Side-chain swaps in a minibinder against a Bacillus MPN family protein

The target was a Mov34/MPN/PAD-1 family protein from Bacillus.

Target sequence: MSEILYFNTEEAVGVYLKTGLVDKIYQLCEEAYPNETGGILIGKYNSNFKHANVTMITGAPADSKAGRTWFYRGTTGLQELLDELWDTQDSYYLGEWHYHPDGVSSPSIQDLIEMKAISMNEEYNCPEPLLLIVGGSSIHQTFNCSVYIYLRDKNRLFPFLKSK

Starting binder sequence: MEKSLRKFIQELVEELEKRGISKEEYEKIVKIVAKRFIRKKPLTEEEKERLKKYGAIDKNGIIEIPKN

The predicted pose of the binder on its target:
């Protein structure tokens, strides 16, 4: 059983994705194609906060809206889910994911603006949110993803590199 | 906020390890600190006493560990 492991050596932080989460994300993207979609990343840091463990993802909440080149993530049901996961698993919000149909897995300027806003929003309590972006499509057999961390003190999204 | 929770806890753990605190014990401290930042709820008296054991202070939602 293997986990997808991403490292960012510049900031001494890593991310682990629970096995099967990327496949679930790709399935959601296939279902939304040719529209964007997205959700949140949930899990927890390890005890010394050097690695984030993403253990669950959501799809788009029911009040979400999307087109071929844009996505607005709604909030329906998310707070109740996060409260339950904190109480039962010590898990919490870690970040966002969304889909660029037939596009690249790199963040746009708009993605940076949105991640900055999340990092400053007191309701999230997450100053360094993760961002997972899916590109490509199932129909073209080109699905790929990349993971970033927003660092507020540098106002940048930094990529994680896949471990060997 | 000047310092992220991640960087704060990384520094906290380094300081506790420098003082010889076991991993089993500093994990309890880290959970208390993470709860304070993530849930934004006041610490219980038991949690405050555990922080005080290591010289930690909760000042209006800001937890500080004095350096030796």
């Amino acid at each position: 059983m293997s986990e997808i492991l991403y490292f960012n050596t510049e900031e001494a932080v890593g991310v682990y994705l629970k096995t099967g989460l990327v496949d679930k994300i790709y399935q959601l993207c296939e279902e939304a194609y040719p529209n964007e979609t997205g959700g949140i990343l949930i899990g927890k840091y390890n005890s010394n906060f050097k690695h984030a463990n993403v253990t669950m993802i959501t799809g788009a909440p029911a009040d979400s809206k999307a087109g071929r080149t844009w996505f607005y993530r709604g909030t329906t049901g998310l707070q109740e889910l996060l409260d339950e996961l904190w109480d039962t698993q010590d898990s919490y919000y870690l970040g966002e994911w969304h889909y660029h149909p037939d596009g690249v897995s790199s963040p746009s300027i708009q993605d940076l603006i949105e991640m900055k806003a999340i990092s400053m929003n007191e309701e999230y309590n997450c100053p360094e949110p993760l961002l997972l972006i899916v590109g490509g499509s199932s129909i073209h057999q080109t699905f790929n993803c990349s993971v970033y961390i927003y660092l507020r003190d540098k106002n940048r999204l930094f990529p994680f590199l896949k471990s060997k | 906020m000047e310092k992220s929770l991640r960087k704060f806890i990384q520094e906290l753990v380094e300081e506790l390890e420098k003082r010889g605190i076991s991993k089993e014990e500093y994990e309890k401290i880290v959970k208390i600190v993470a709860k304070r930042f993530i849930r934004k709820k006041p610490l219980t008296e038991e949690e405050k006493e555990r922080l005080k054991k290591y010289g930690a202070i909760d000042k209006n939602g800001i937890i500080e560990i004095p350096k030796n």

All structures were computed, and the effect of each swap was inferred from the predicted interface rather than measured.

The first mutant carried the binder swaps S4P, Q10P and K41E, which were predicted to destabilize the complex severely. S4 had hydrogen-bonded to target E128 and Q10 to the backbone of target F49, while K41 had no regular partner. The mutant could not be placed reliably on the target. A proline within the first helix, unable to donate a backbone hydrogen bond, was a plausible cause.

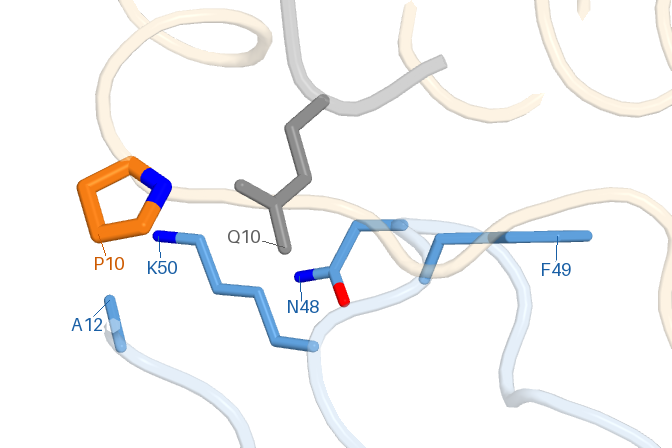
Q10P laid onto the earlier design's pose near target A12, N48, F49 and K50, with the old side chain gray, the new one orange and target residues blue. Dashes in these pictures mark polar contacts in a single prediction; the text goes by what most predictions agree on, which may be fewer bonds.

F37V and I38V, in the second helix, were predicted to destabilize the complex. I38 had rested against target W86 and Y92, but the shorter valine reached only Y92. Although V37 gained a backbone hydrogen bond to target N125, binder K40 lost its bond to that residue. Reduced nonpolar contact may have contributed.

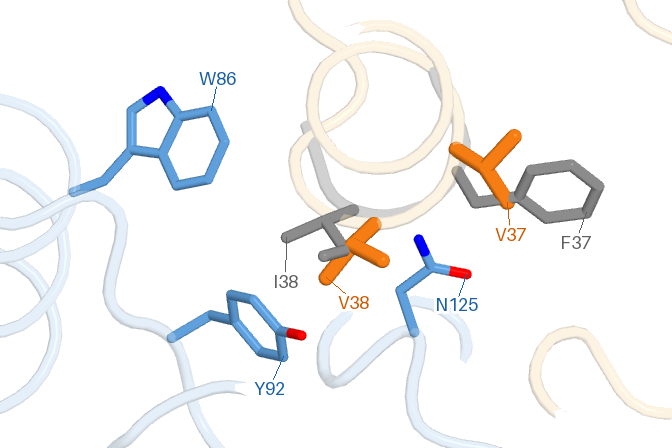
I38V and F37V with target W86, Y92 and N125.

Pairing K7F with K31V gave a large predicted destabilization, with no dependable binding position. K7 had formed salt bridges to target E11 and D153, while K31 had grazed target D90. Both swaps removed positive charge near acidic groups, which probably weakened the attraction.

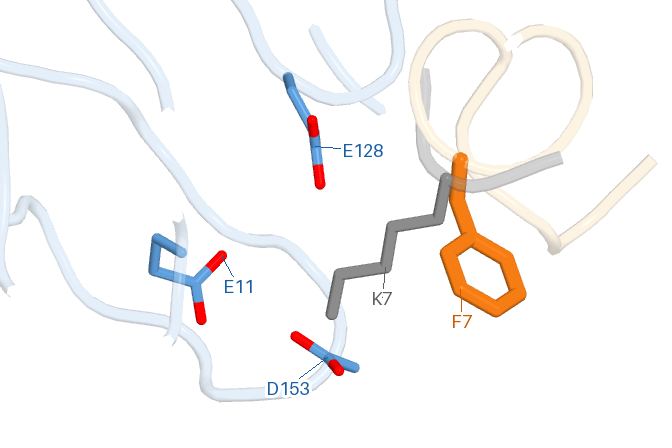
K7F with target E11, E128 and D153.

The L5M and K40Y mutant was also predicted to destabilize the complex, and its placement was uncertain. L5 had lain against target F49, and K40, in the loop after the second helix, had hydrogen-bonded to target N125. Either the more flexible methionine or the bulky tyrosine could have been responsible.

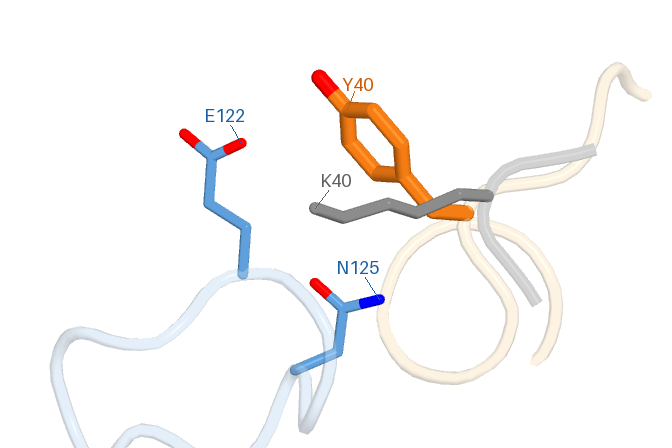
K40Y with target E122 and N125.

Destabilization was likewise predicted for F37N with R39L. F37 had only brushed target N125, but R39 had contacted target W86 and formed a salt bridge to target D83. Leucine could not keep that bridge, though without a reliable model the cause remained open.

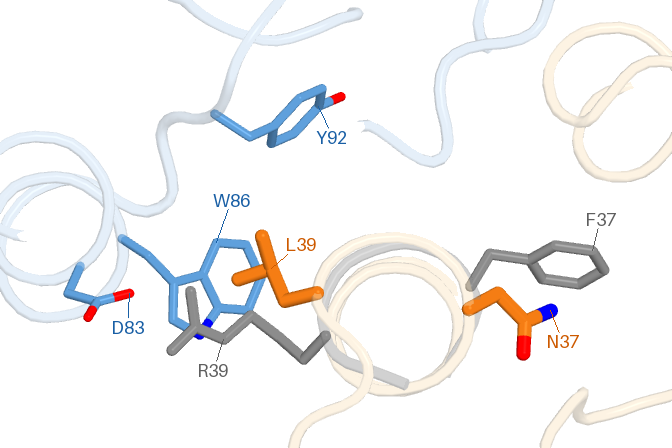
R39L and F37N with target D83, W86 and Y92.

I9Y and V13A were predicted to destabilize the complex, leaving its arrangement unresolved. These first-helix residues had packed against target F49 and N48, respectively. Tyrosine may have crowded the former while alanine fell short of the latter.

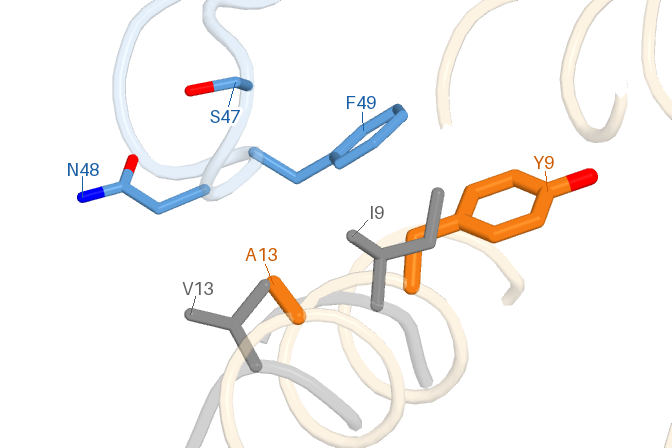
I9Y and V13A with target S47, N48 and F49.

R39W combined with K40T was predicted to destabilize the complex strongly, and no credible pose emerged. The swaps removed two neighboring positive charges, along with the side chains that had bonded to target D83 and N125. Their separate effects could not be distinguished.

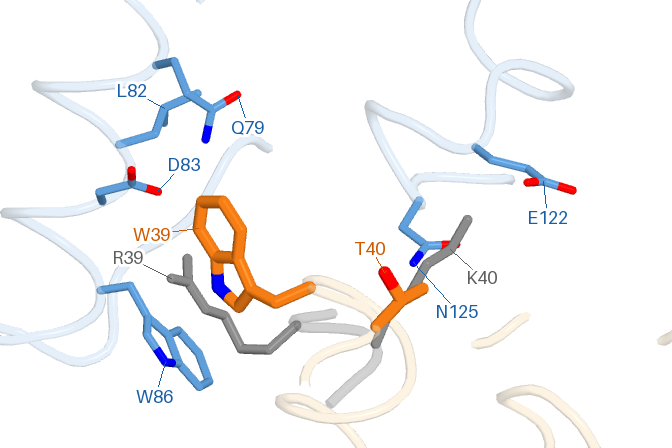
R39W and K40T with target D83, W86, E122 and N125.

I9V and K41Q together were predicted to stabilize the complex. Valine, one carbon smaller, kept the contact with target F49, and Q41 made a hydrogen bond to target W86 where lysine had lacked a steady partner. Binder Y26 and K31 gained contacts with target S47 and D90, although binder E27 lost its bond to S47 and binder I38 drew away from W86. A better fit at either swapped position could explain the gain. This mutant became the parent sequence.

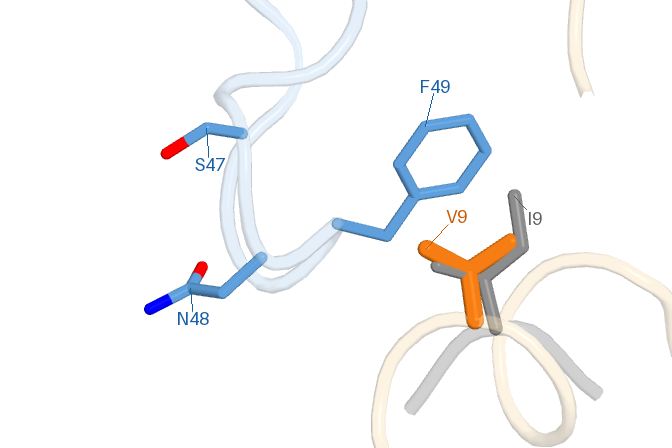
I9V with target S47, N48 and F49.

On this parent sequence, V9Y and V13K were predicted to destabilize the complex greatly. Two compact side chains beside target F49 and N48 had become much larger, and the binder had no well-defined position. Tyrosine at position 9 had now appeared in two destabilized mutants, suggesting limited room there.

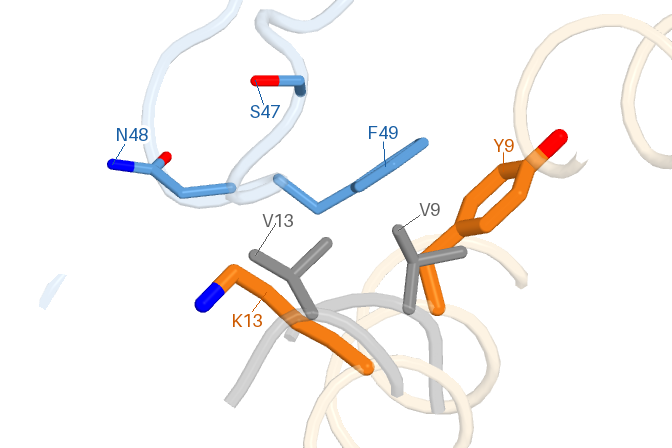
V13K and V9Y with target S47, N48 and F49.

Q10Y with R39V left the predicted stability essentially unchanged, and the parent sequence was retained. Y10 gave up glutamine's hydrogen bond to the target F49 backbone but lay against target N48 and K50. V39 still touched target W86 without bridging to target D83. Neither polar interaction was therefore indispensable, perhaps because new packing compensated.

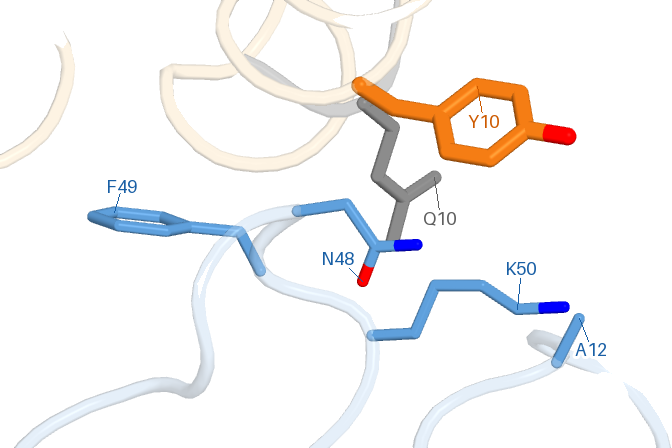
Q10Y with target A12, N48, F49 and K50.

For S4N and Q10E, the prediction was a large destabilization. Position 4 lost its slight contact with target E128. E10 stayed against target K50 but no longer bonded to the target F49 backbone, as expected of a side chain lacking glutamine's amide donor. Binder R6 also lost its packing with target Y45 and F49 and its bond to the target E11 backbone, so the disturbance seemed to spread along the helix.

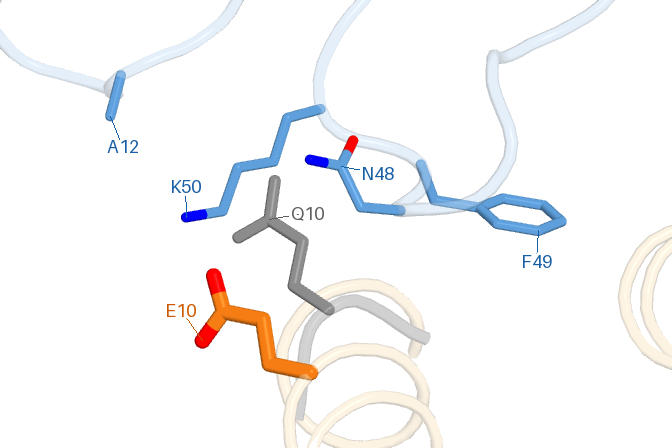
Q10E with target A12, N48, F49 and K50.

The triple mutant R6I, V13L and K31E was predicted to destabilize the complex severely and could not be positioned with confidence. R6 had made salt bridges to target E11 and E128 while lying against target V13, Y45 and F49. Isoleucine offered neither the charge nor the reach. In addition, K31E put an acid where lysine had paired with target D90, and V13L added bulk beside target N48.

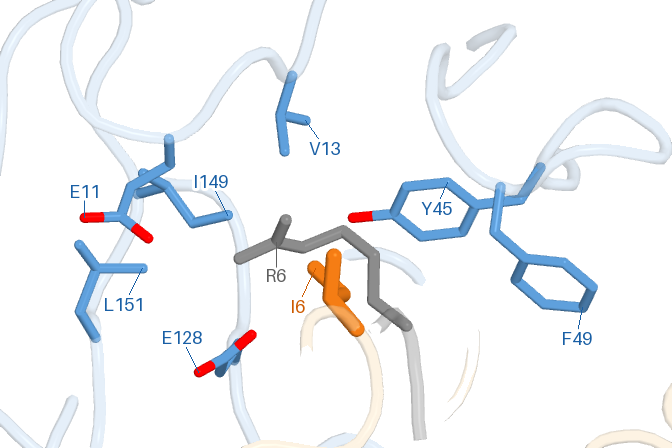
R6I with target E11, V13, Y45, F49 and E128.

S4P, F37Y and R39K were predicted to stabilize the complex. P4 settled against target E128, which serine had only grazed in the parent sequence. Y37 remained marginally in contact with target N125, and K39 stayed against target W86 without arginine's bridge to target D83. Proline just before a helix can steady its start, and its tolerance here suggested that S4P had not been the main problem in the first mutant. All three swaps entered the parent sequence.

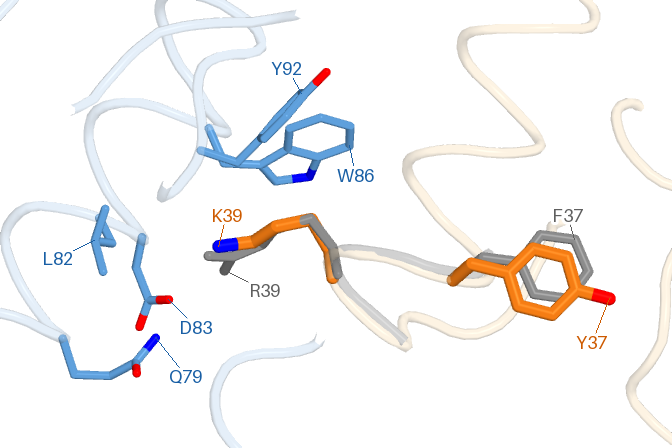
R39K and F37Y with target D83, W86 and Y92.

A large predicted destabilization followed L5Y and V13T. Y5 still touched target F49 and also reached target P127, while T13 remained against target N48. The contacts did not explain the loss.

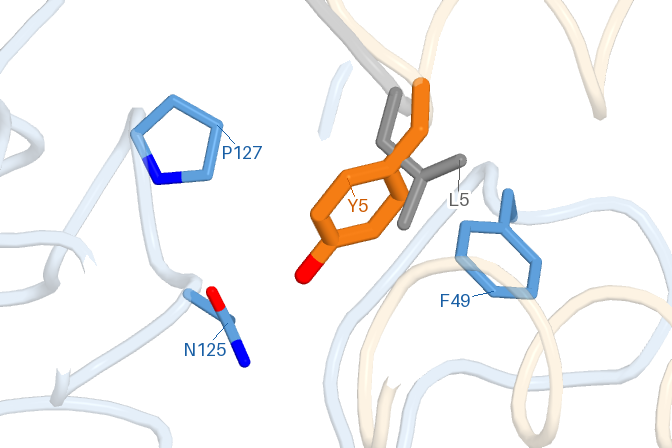
L5Y with target F49, N125 and P127.

V9E with I38V was predicted to destabilize the complex sharply, and no trustworthy pose was found. Glutamate introduced a charge where valine had met the ring of target F49, probably a costly place to bury one. I38V again shortened the side chain facing target Y92.

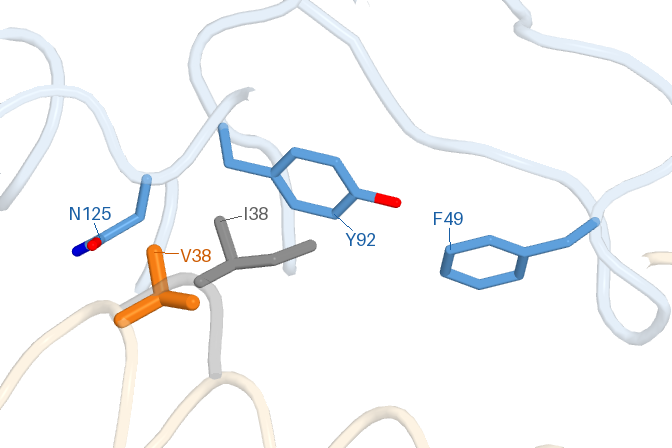
I38V laid onto the earlier design's pose near target F49, Y92 and N125.

R6T and K39I were predicted to destabilize the complex greatly. T6 touched target Y45 and made a backbone hydrogen bond to target E128, but both of arginine's salt bridges disappeared. I39 packed against target W86 and Y92, while binder K40 lost its bond to target N125. Since the similar valine had been tolerated at position 39, losing R6 was the likelier cause.

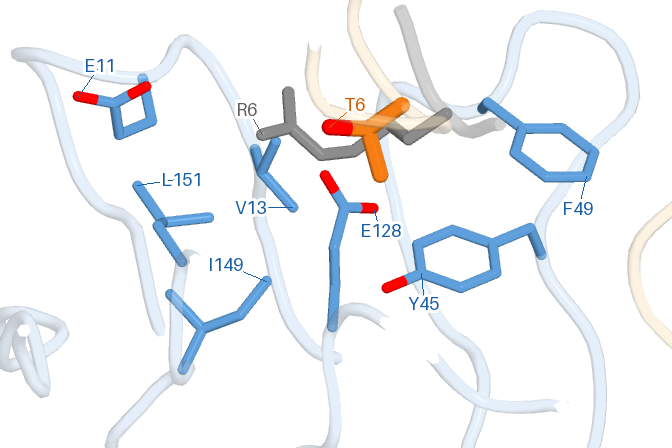
R6T with target E11, V13, Y45, F49 and E128.

Combining R6H, E27Y and I38L also produced a large predicted destabilization, with the binder's position left uncertain. Histidine, shorter and mostly neutral, was unlikely to span target E11 and E128 as arginine had. The other swaps reshaped side chains facing target S47 and Y92 and may have added to the loss.

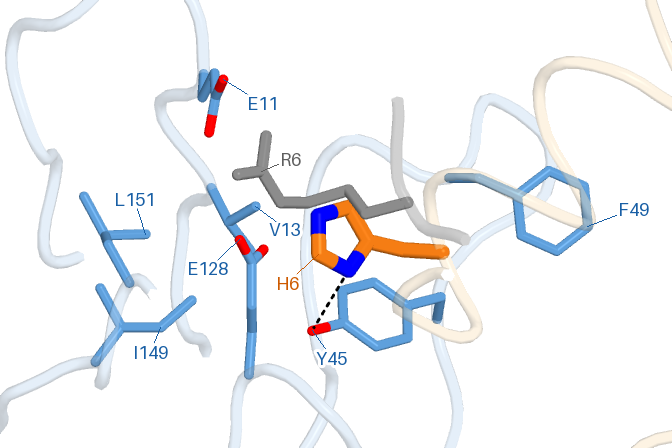
R6H with target E11, V13, Y45, F49 and E128.

A34V and K39E were predicted to stabilize the complex. A34 had scarcely reached target W86, whereas V34 joined the nonpolar residues around target F49. E39 kept lysine's packing against W86 and added a hydrogen bond, presumably accepting it from the indole NH. Binder E27 regained its bond to target S47, though binder K31 lost its bridge to target D90. Either swap could have supplied the gain, and both passed into the parent sequence.

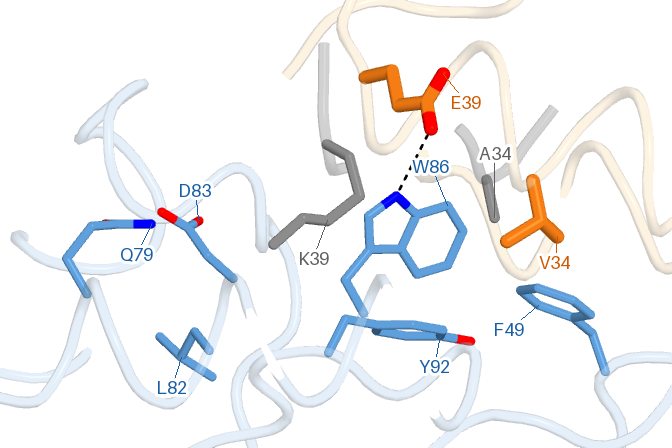
K39E and A34V with target F49, D83, W86 and Y92.

L5I and R36Y were predicted to destabilize the complex strongly. I5 still met target F49, and neither residue at position 36 made steady contact with the target, so the direct contacts offered no explanation. Elsewhere, binder Y37 lost a backbone hydrogen bond to target N125 and binder Y26 left target S47, hinting at a shift of the second helix.

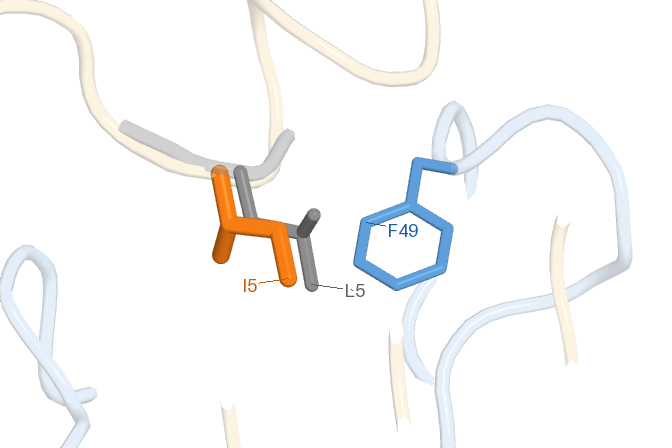
L5I with target F49.

The best design was thus the parent sequence carrying S4P, I9V, A34V, F37Y, R39E and K41Q. Its interface was modelled with confidence, and it was predicted to form a far more stable complex than the starting binder.

Final binder sequence: MEKPLRKFVQELVEELEKRGISKEEYEKIVKIVVKRYIEKQPLTEEEKERLKKYGAIDKNGIIEIPKN

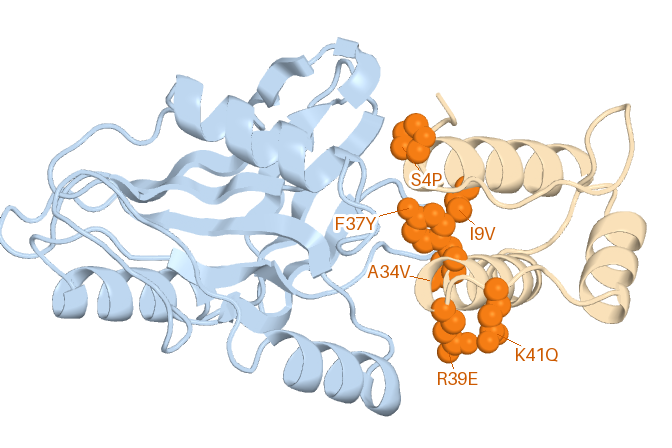
The whole final complex, with the target pale blue, the binder pale orange and side chains that differ from the start as orange spheres.

The predictions favored surrounding target F49 with modest aliphatic side chains: leucine at binder position 5 and valine at 9, 30 and 34, with another valine at 13 against target N48. They also favored arginine at 6 and lysine at 7, facing the acidic patch of target E11, E128 and D153. Proline suited position 4, and glutamine at 10 bonded to the target backbone, although tyrosine was tolerated. At the far end of the second helix, the preferred arrangement placed binder I38 against target W86 and Y92, binder E39 in a hydrogen bond with W86, and binder Y37 and K40 against target N125.

The predictions argued against replacing binder R6, L5, V13 or I38, placing a large ring or an acid at position 9, and putting proline or glutamate at 10. Because every mutant combined swaps, these preferences were inferences, firmest where the same position changed repeatedly with the same result.